# Minibinder variants against D,D-heptose 1,7-bisphosphate phosphatase

The binder covers an exposed β-strand, along with the helices and loops around it, on D,D-heptose 1,7-bisphosphate phosphatase from the PVC group of bacteria. This surface mixes backbone groups available for hydrogen bonding with hydrophobic, polar and charged side chains. All structures and statements about binding here come from calculation, not experiment.

Target sequence: MAPATNSSPAPRPCVFFDRDGIVNRSPGPGYVNHLDDFHILPGFADCVRAAAAKGWPAVIVTNQRGISRGITPPDQLAAMHQRLHDELARAGLALLDILICTADDAAHPNRKPNPGMLFDAARRHHLDLARSWIIGDRESDVQTGHNAGLAVTVLVDPAAPATAATYCVPDMPACAALLADKLPPASA

Starting design, a 64-residue minibinder: RNENGLLRFSVSLLLIYKDGLMRILYFEIEAKDERDARRIVQRIIEEVMEADKEIASIIPEFLE

Modelled complex:
């Protein structure tokens, strides 16, 4: 007897990525304001591939208050993400979502390290945050993961600083190797 | 661009929320021409706006 097929599947874990310093070359203390300054890092696509191989979707969560401050033109932001999408698509890869917080107010629930964007993505996409990972280049990303109850936080920093993160790796190729090695199958 | 006489269009939607959140969604559609593609995308926009009342606006872009 075949069961009914309309039941929702169990929630999936997800790999959450910060954008600046993870997807693209970090602008340091500023913003990436023009497409010509948006340089996708080697290894990011390999991280997405490693996650997909285990059945994990990938979501970007990024603070971009340069938008609300009138410094980052929204059409340039769209162009940057279009280039990213095109590069991933050429490799047969896709992101599940890209969430962007433009709020300047640190108290805003979506502004990292507040976990609002992670809760939002989980609600929209039926994600299991308690099994999920976050990858970032700043301690605020590690704290975002902790505030949302994520299983694993990864800091990407060649200086290997003291950190509350579960793992620290020097660069994105090393992060891809970490995911290939340590990420459990989503079905597990 | 396709085997069935339809063109394939890559599309992004920039979703702008009332509280300042932004999301970017990507998908592909098949359509007879650009006018048909714009009509399909407009219908998708209307459905997305209806499903999520916190969205203030959606800006579509055809890629490629």
């Amino acid at each position: 007897m075949a069961p009914a097929t309309n039941s929702s599947p169990a929630p999936r874990p997800c790999v959450f990525f910060d954008r600046d310093g993870i997807v693209n070359r970090s602008p340091g203390p500023g913003y990436v304001n023009h497409l010509d300054d948006f340089h996708i890092l080697p290894g990011f696509a390999d991280c997405v591939r490693a996650a997909a191989a285990k059945g994990w979707p990938a979501v970007i969560v990024t603070n971009q208050r340069g938008i609300s401050r009138g410094i980052t033109p929204p059409d340039q932001l769209a162009a940057m993400h279009q280039r990213l999408h095109d590069e991933l698509a050429r490799a047969g890869l896709a992101l599940l979502d890209i969430l962007i917080c433009t709020a300047d107010d640190a108290a805003h629930p979506n502004r990292k390290p507040n976990p609002g964007m992670l809760f939002d993505a989980a609600r929209r996409h039926h994600l299991d945050l308690a099994r999920s990972w976050i990858i970032g280049d700043r301690e605020s990303d590690v704290q975002t993961g902790h505030n949302a109850g994520l299983a694993v936080t990864v800091l990407v920093d060649p200086a290997a600083p003291a950190t509350a993160a579960t793992y620290c790796v020097p660069d994105m190729p090393a992060c891809a190797a970490l995911l290939a090695d340590k990420l459990p199958p989503a079905s597990a | 661009r396709n085997e069935n006489g339809l063109l394939r269009f890559s599309v992004s939607l920039l979703l702008i929320y009332k509280d300042g959140l932004m999301r970017i969604l990507y998908f592909e559609i098949e359509a007879k021409d650009e006018r048909d593609a714009r009509r399909i995308v407009q219908r998708i926009i209307e459905e997305v706006m209806e499903a999520d009342k916190e969205i203030a606006s959606i800006i579509p872009e055809f890629l490629e």

In the starting model, the binder's second strand runs alongside the target's strand. Binder Gly20, Met22 and Ile24 form backbone hydrogen bonds with target Thr102, Ile100 and Ile98, respectively. Each variant is made from the best design so far and compared with it.

## 1. R23E

Binder Arg23, on the second strand, forms a salt bridge with target Asp97 and rests against target Leu99 and Arg124, despite the latter's like charge. Reversing its charge with R23E is predicted to weaken binding greatly. The calculation finds no reliable placement for this variant, probably because glutamate both loses the salt bridge and repels Asp97. The starting design is kept.

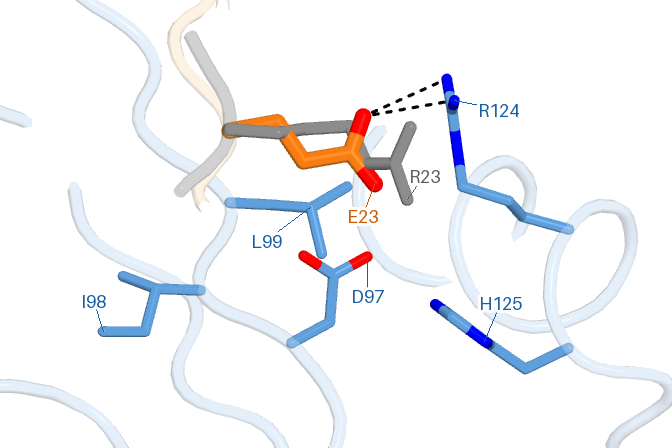
R23E with target Asp97, Leu99 and Arg124; close-ups show the old side chain in gray, the new one in orange and target residues in blue. Only one of the repeated predictions is pictured each time, with dashes for its possible hydrogen bonds; the text goes by what most predictions agree on, which may be fewer bonds.

## 2. Y26Q

Farther along the second strand, binder Tyr26 hydrogen bonds to the backbone of target His81 and lies against target His85. Predicted binding is essentially unchanged by Y26Q, which is not carried forward. Glutamine makes both contacts, and binder Ser12 gains a hydrogen bond to target Gln82. The aromatic ring appears dispensable in this setting.

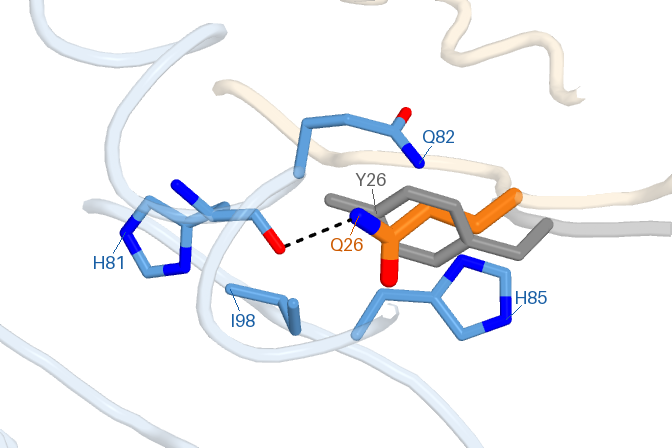
Y26Q with target His81, Gln82 and His85.

## 3. D19Q

D19Q removes a negative charge from the binder loop before the second strand, where Asp19 has a backbone hydrogen bond to target His108. The calculation shows no real preference, so the starting design stays. The bond survives, as is plausible for a backbone contact, although binder Tyr17 no longer packs against target Arg124.

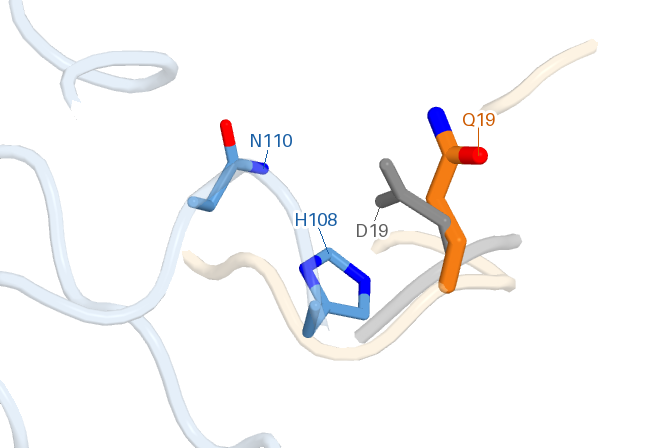
D19Q with target His108 and Asn110.

## 4. M22W

Besides pairing with the target backbone, binder Met22 lays its side chain over target Ile100 and Thr102. M22W is disfavored by the calculation and is dropped. The modelled complex is too uncertain to show new contacts, but a rigid indole may fit poorly where flexible methionine can follow the surface.

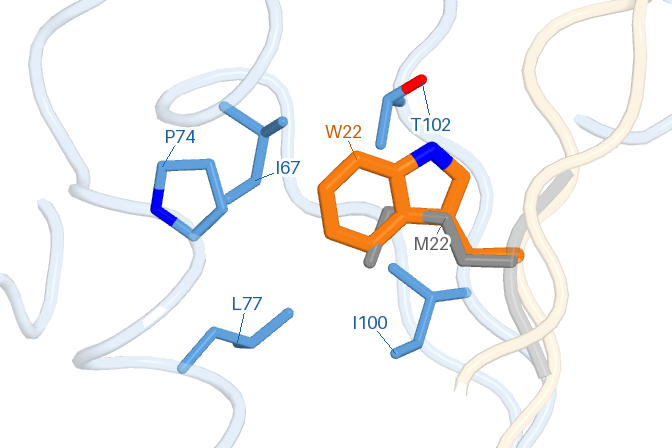
M22W with target Ile67, Leu77, Ile100 and Thr102.

## 5. D19F and M22R

D19F puts an aromatic ring at the binder loop position that bonds to target His108, while M22R puts a charge where methionine covers target Ile100 and Thr102. Together they give a large predicted loss, and neither is kept. No dependable pose emerges. Arginine may be ill suited to the largely hydrophobic patch around Ile100, but the two effects cannot be separated.

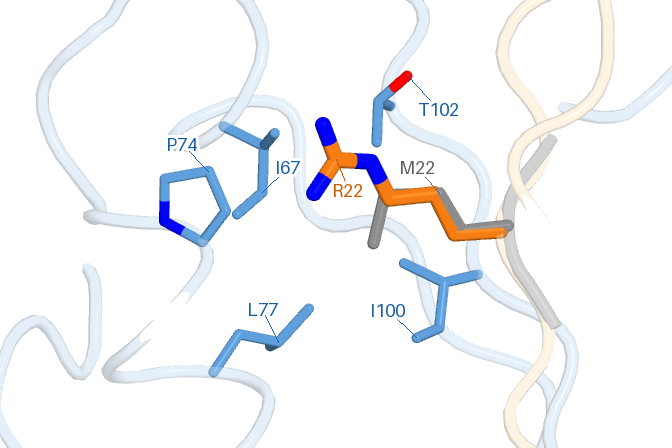
M22R, with the variant laid onto the earlier design's pose, beside target Ile67, Leu77, Ile100 and Thr102.

## 6. L15P and Y26G

L15P replaces a first-strand binder leucine that has no steady target contact, and Y26G removes the side chain that meets target His81 and His85. The variant is expected to bind about as well as the starting design, which remains in place. Neither new residue holds a contact with the target. Elsewhere, binder Ile59 gains packing against target Pro74, while binder Tyr17 loses its packing against target Arg124. Proline and glycine usually destabilize strands, and the contacts do not clearly explain why they are tolerated here.

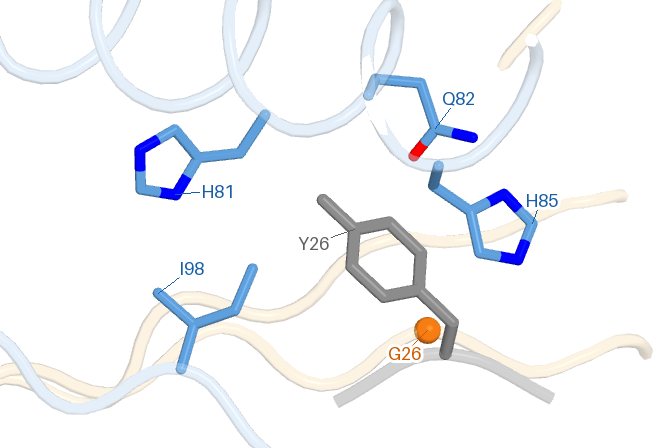
Y26G with target His81, Gln82 and His85.

## 7. R23Q

R23Q substitutes a neutral amide for the binder arginine that pairs with target Asp97. The calculation strongly disfavors it, and arginine stays. The binder's position on the target becomes uncertain, suggesting that a polar side chain without the charge cannot stand in for the salt bridge.

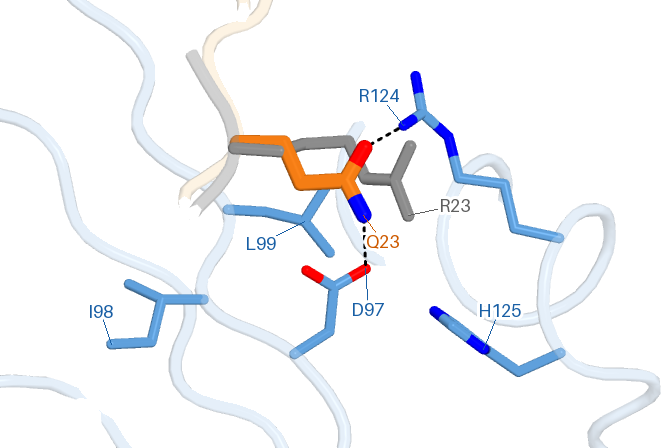
R23Q with target Asp97, Leu99 and Arg124.

## 8. Y26E

Y26E places a carboxylate where binder Tyr26 contacts target His81 and His85. This variant is expected to be a much weaker binder and is set aside. There is no trustworthy pose to inspect. Because similarly sized glutamine is tolerated, as is glycine alongside L15P, the negative charge is the likely problem, perhaps through repulsion from Asp86 on the same target helix.

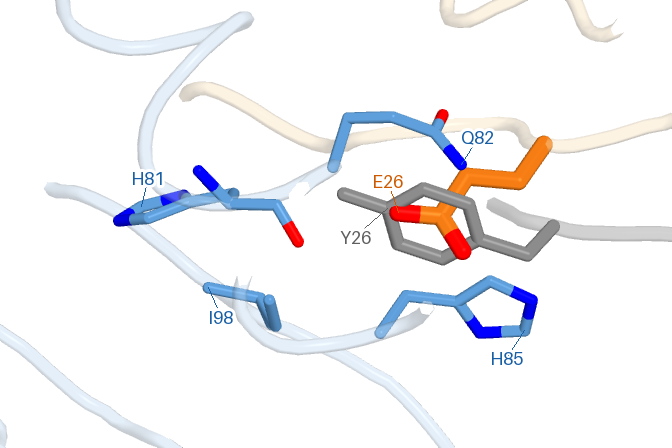
Y26E with target His81, Gln82 and His85.

## 9. Y17K and I24L

Y17K replaces the first-strand binder tyrosine that hydrogen bonds to and leans on target Arg124. I24L reshapes the second-strand side chain lying against target His81, Ile98 and Ile100. Predicted binding falls sharply, and the pair is discarded. The model does not settle on a complex. Lysine might repel Arg124, or leucine's branching might fit poorly beside His81, but neither mutation is tested alone.

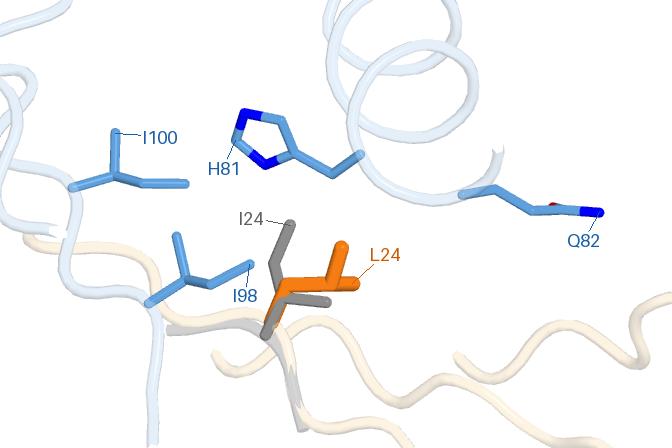
I24L, with the variant laid onto the earlier design's pose, beside target His81, Ile98 and Ile100.

## 10. E61R

Binder Glu61, on the third strand, only grazes target Gln82. E61R is predicted to strengthen binding, and this variant becomes the best design so far. Arginine brushes target Asp75, Ala78, Ala79 and Gln82 along one helix. These contacts are all light, so the benefit may be electrostatic, with a positive charge replacing a negative one near Asp75.

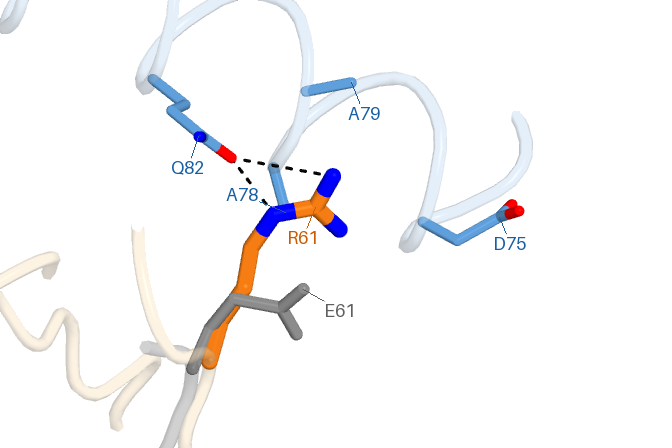
E61R with target Asp75, Ala78, Ala79 and Gln82.

## 11. M22Y and R23H

M22Y and R23H put rings at adjacent binder positions, where methionine covers target Ile100 and Thr102 and arginine pairs with target Asp97. The result is a large predicted loss, so the E61R design stands. The variant cannot be placed with confidence. Tyrosine may be too bulky, and short, mostly neutral histidine is unlikely to preserve the salt bridge, though the share of each is unknown.

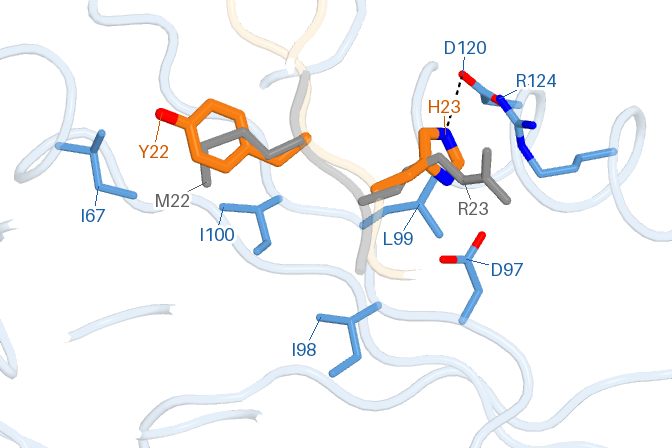
M22Y and R23H with target Asp97, Leu99, Ile100 and Arg124.

## 12. Y17E and L63T

Y17E replaces the binder tyrosine that hydrogen bonds to target Arg124, and L63T shortens a third-strand side chain touching target Gln82. The pair is heavily disfavored by the calculation and is not kept. Glutamate could in principle pair with Arg124, but no reliable complex forms in the model, leaving the cause unresolved.

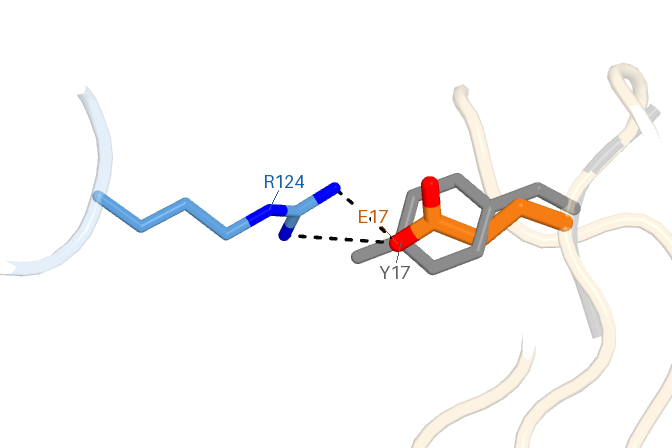
Y17E with target Arg124.

## 13. R23K

R23K keeps the positive charge at the binder position that bridges to target Asp97 and lies over target Leu99. It is predicted to weaken binding severely and is rejected. With the pose again uncertain, charge alone seems insufficient. Arginine's longer reach and flat guanidinium group, which can bond to both oxygens of a carboxylate, probably matter too.

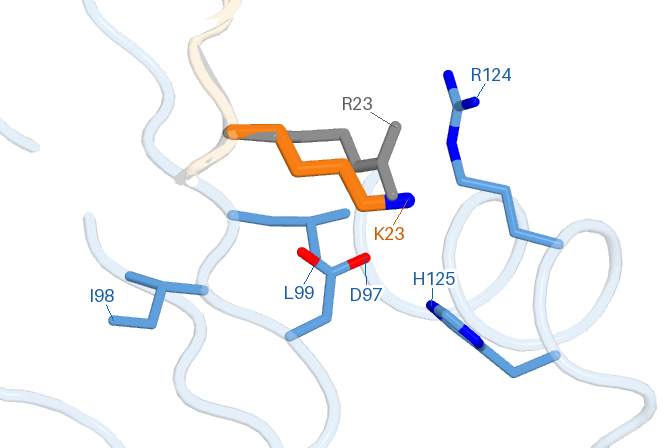
R23K, with the variant laid onto the earlier design's pose, beside target Asp97, Leu99 and Arg124.

## 14. R23N

R23N offers target Asp97 a short, neutral side chain in place of the binder's arginine. A far weaker binder is expected, and the E61R design is retained. No convincing pose results. Asparagine lacks the reach, charge and guanidinium group, consistent with the explanation for the other replacements here.

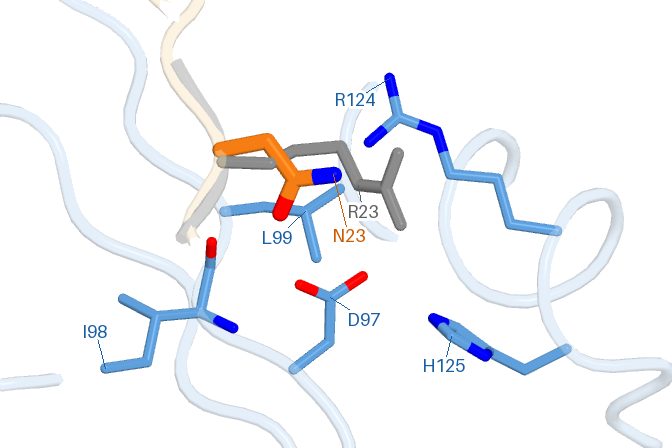
R23N with target Asp97, Leu99 and Arg124.

## 15. I24S

In the best design so far, binder Ile24 touches target His81 and Ile100 and pairs with the backbone of target Ile98. I24S, which makes this side chain small and polar, brings a large predicted gain and is carried forward with E61R.

Ser24 keeps the backbone pairing, sits against target His81 and Ile98, and adds a hydrogen bond to target His85. On the binder's first strand, Ser12 now meets target Gln82, and Leu14 meets target Leu77 and Ala78. The hydrogen bonds from binder Asp19 to target His108 and from binder Tyr26 to target His81 disappear. Serine probably both supplies a polar partner for His85 and makes room for the sheet to settle against the helix.

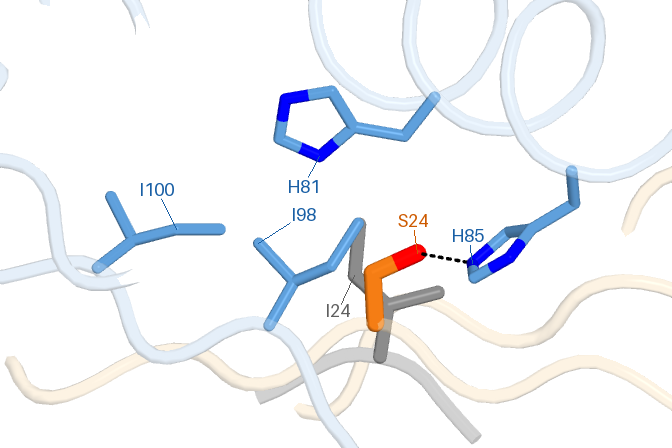
I24S with target His81, His85, Ile98 and Ile100.

## 16. L21F and E28F

L21F and E28F add phenylalanines to the binder's second strand, where Leu21 touches target Met117 and Glu28 has no lasting target contact. The calculation favors the pair, and both join the best design so far.

Binder Phe21 spreads over target Leu99, Ile100 and Met117, while binder Phe28 reaches target Ala89. Binder Ser10 gains a hydrogen bond to target Asp86, whereas those from binder Tyr17 to target Arg124 and from the backbone of binder Phe62 to target Gln82 are lost. Broader hydrophobic coverage likely outweighs these losses, but neither mutation can be credited alone.

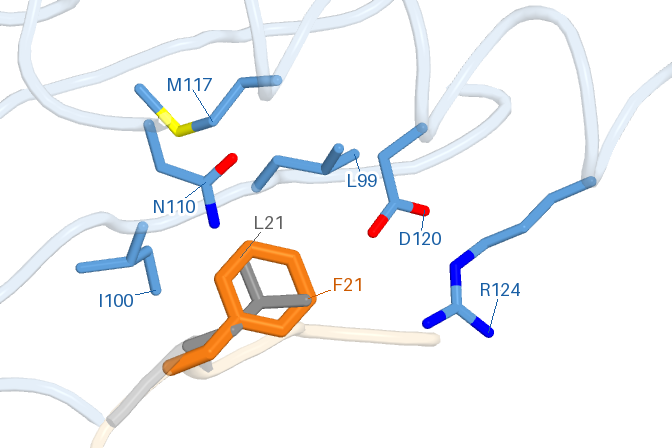
L21F with target Leu99, Ile100 and Met117.

## 17. E30D

E30D shortens an acidic side chain on the binder's second strand that makes no consistent contact with the target. Predicted binding holds level, and the mutation is not adopted. Aspartate also stays clear of the target, which probably explains the lack of effect.

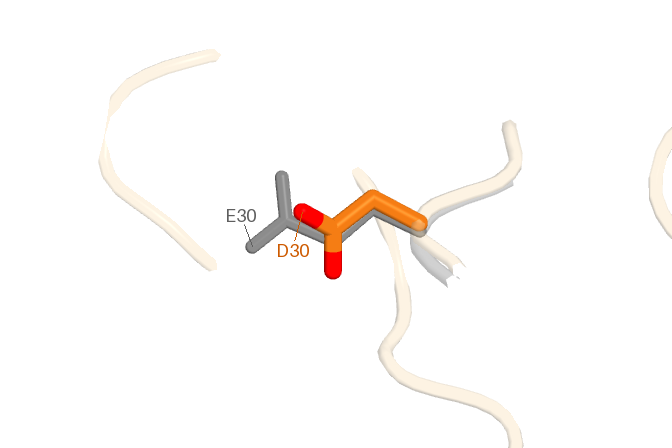
E30D, with no target residue close enough to be drawn.

## The best design and what the target wants

The best design overall is variant 16, which carries L21F, I24S, E28F and E61R. It has a confidently modelled interface and is expected to be a much stronger binder than the starting design.

Its sequence: RNENGLLRFSVSLLLIYKDGFMRSLYFFIEAKDERDARRIVQRIIEEVMEADKEIASIIPRFLE

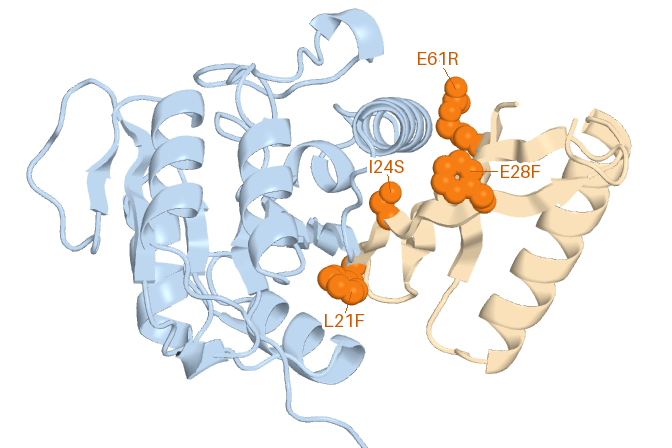
The whole final complex, with the target in pale blue, the binder in pale orange and side chains that differ from the start as orange spheres.

The predictions favor a binder strand that pairs with the backbone of target Ile98 and Ile100. At its center, they favor flexible, hydrophobic Met22 over target Ile100, Arg23 paired with target Asp97, and small, polar Ser24 beside target His81 and His85.

Around this core, the favored design has phenylalanines at binder positions 21 and 28, supported only as a pair, covering the target's Leu99 and Met117 patch and its Ala89. The rest of the sheet lies along the target helix. Binder Leu14 and Ile59 supply hydrophobic contact around target Ala78, and binder Ser10 and Tyr26 hydrogen bond to target Asp86. Arginine is preferred to glutamate at binder position 61, where in the final model it hydrogen bonds to target Gln82.

The predictions argue against replacing binder Arg23, even with lysine, against tryptophan at position 22, and against glutamate at the otherwise tolerant position 26.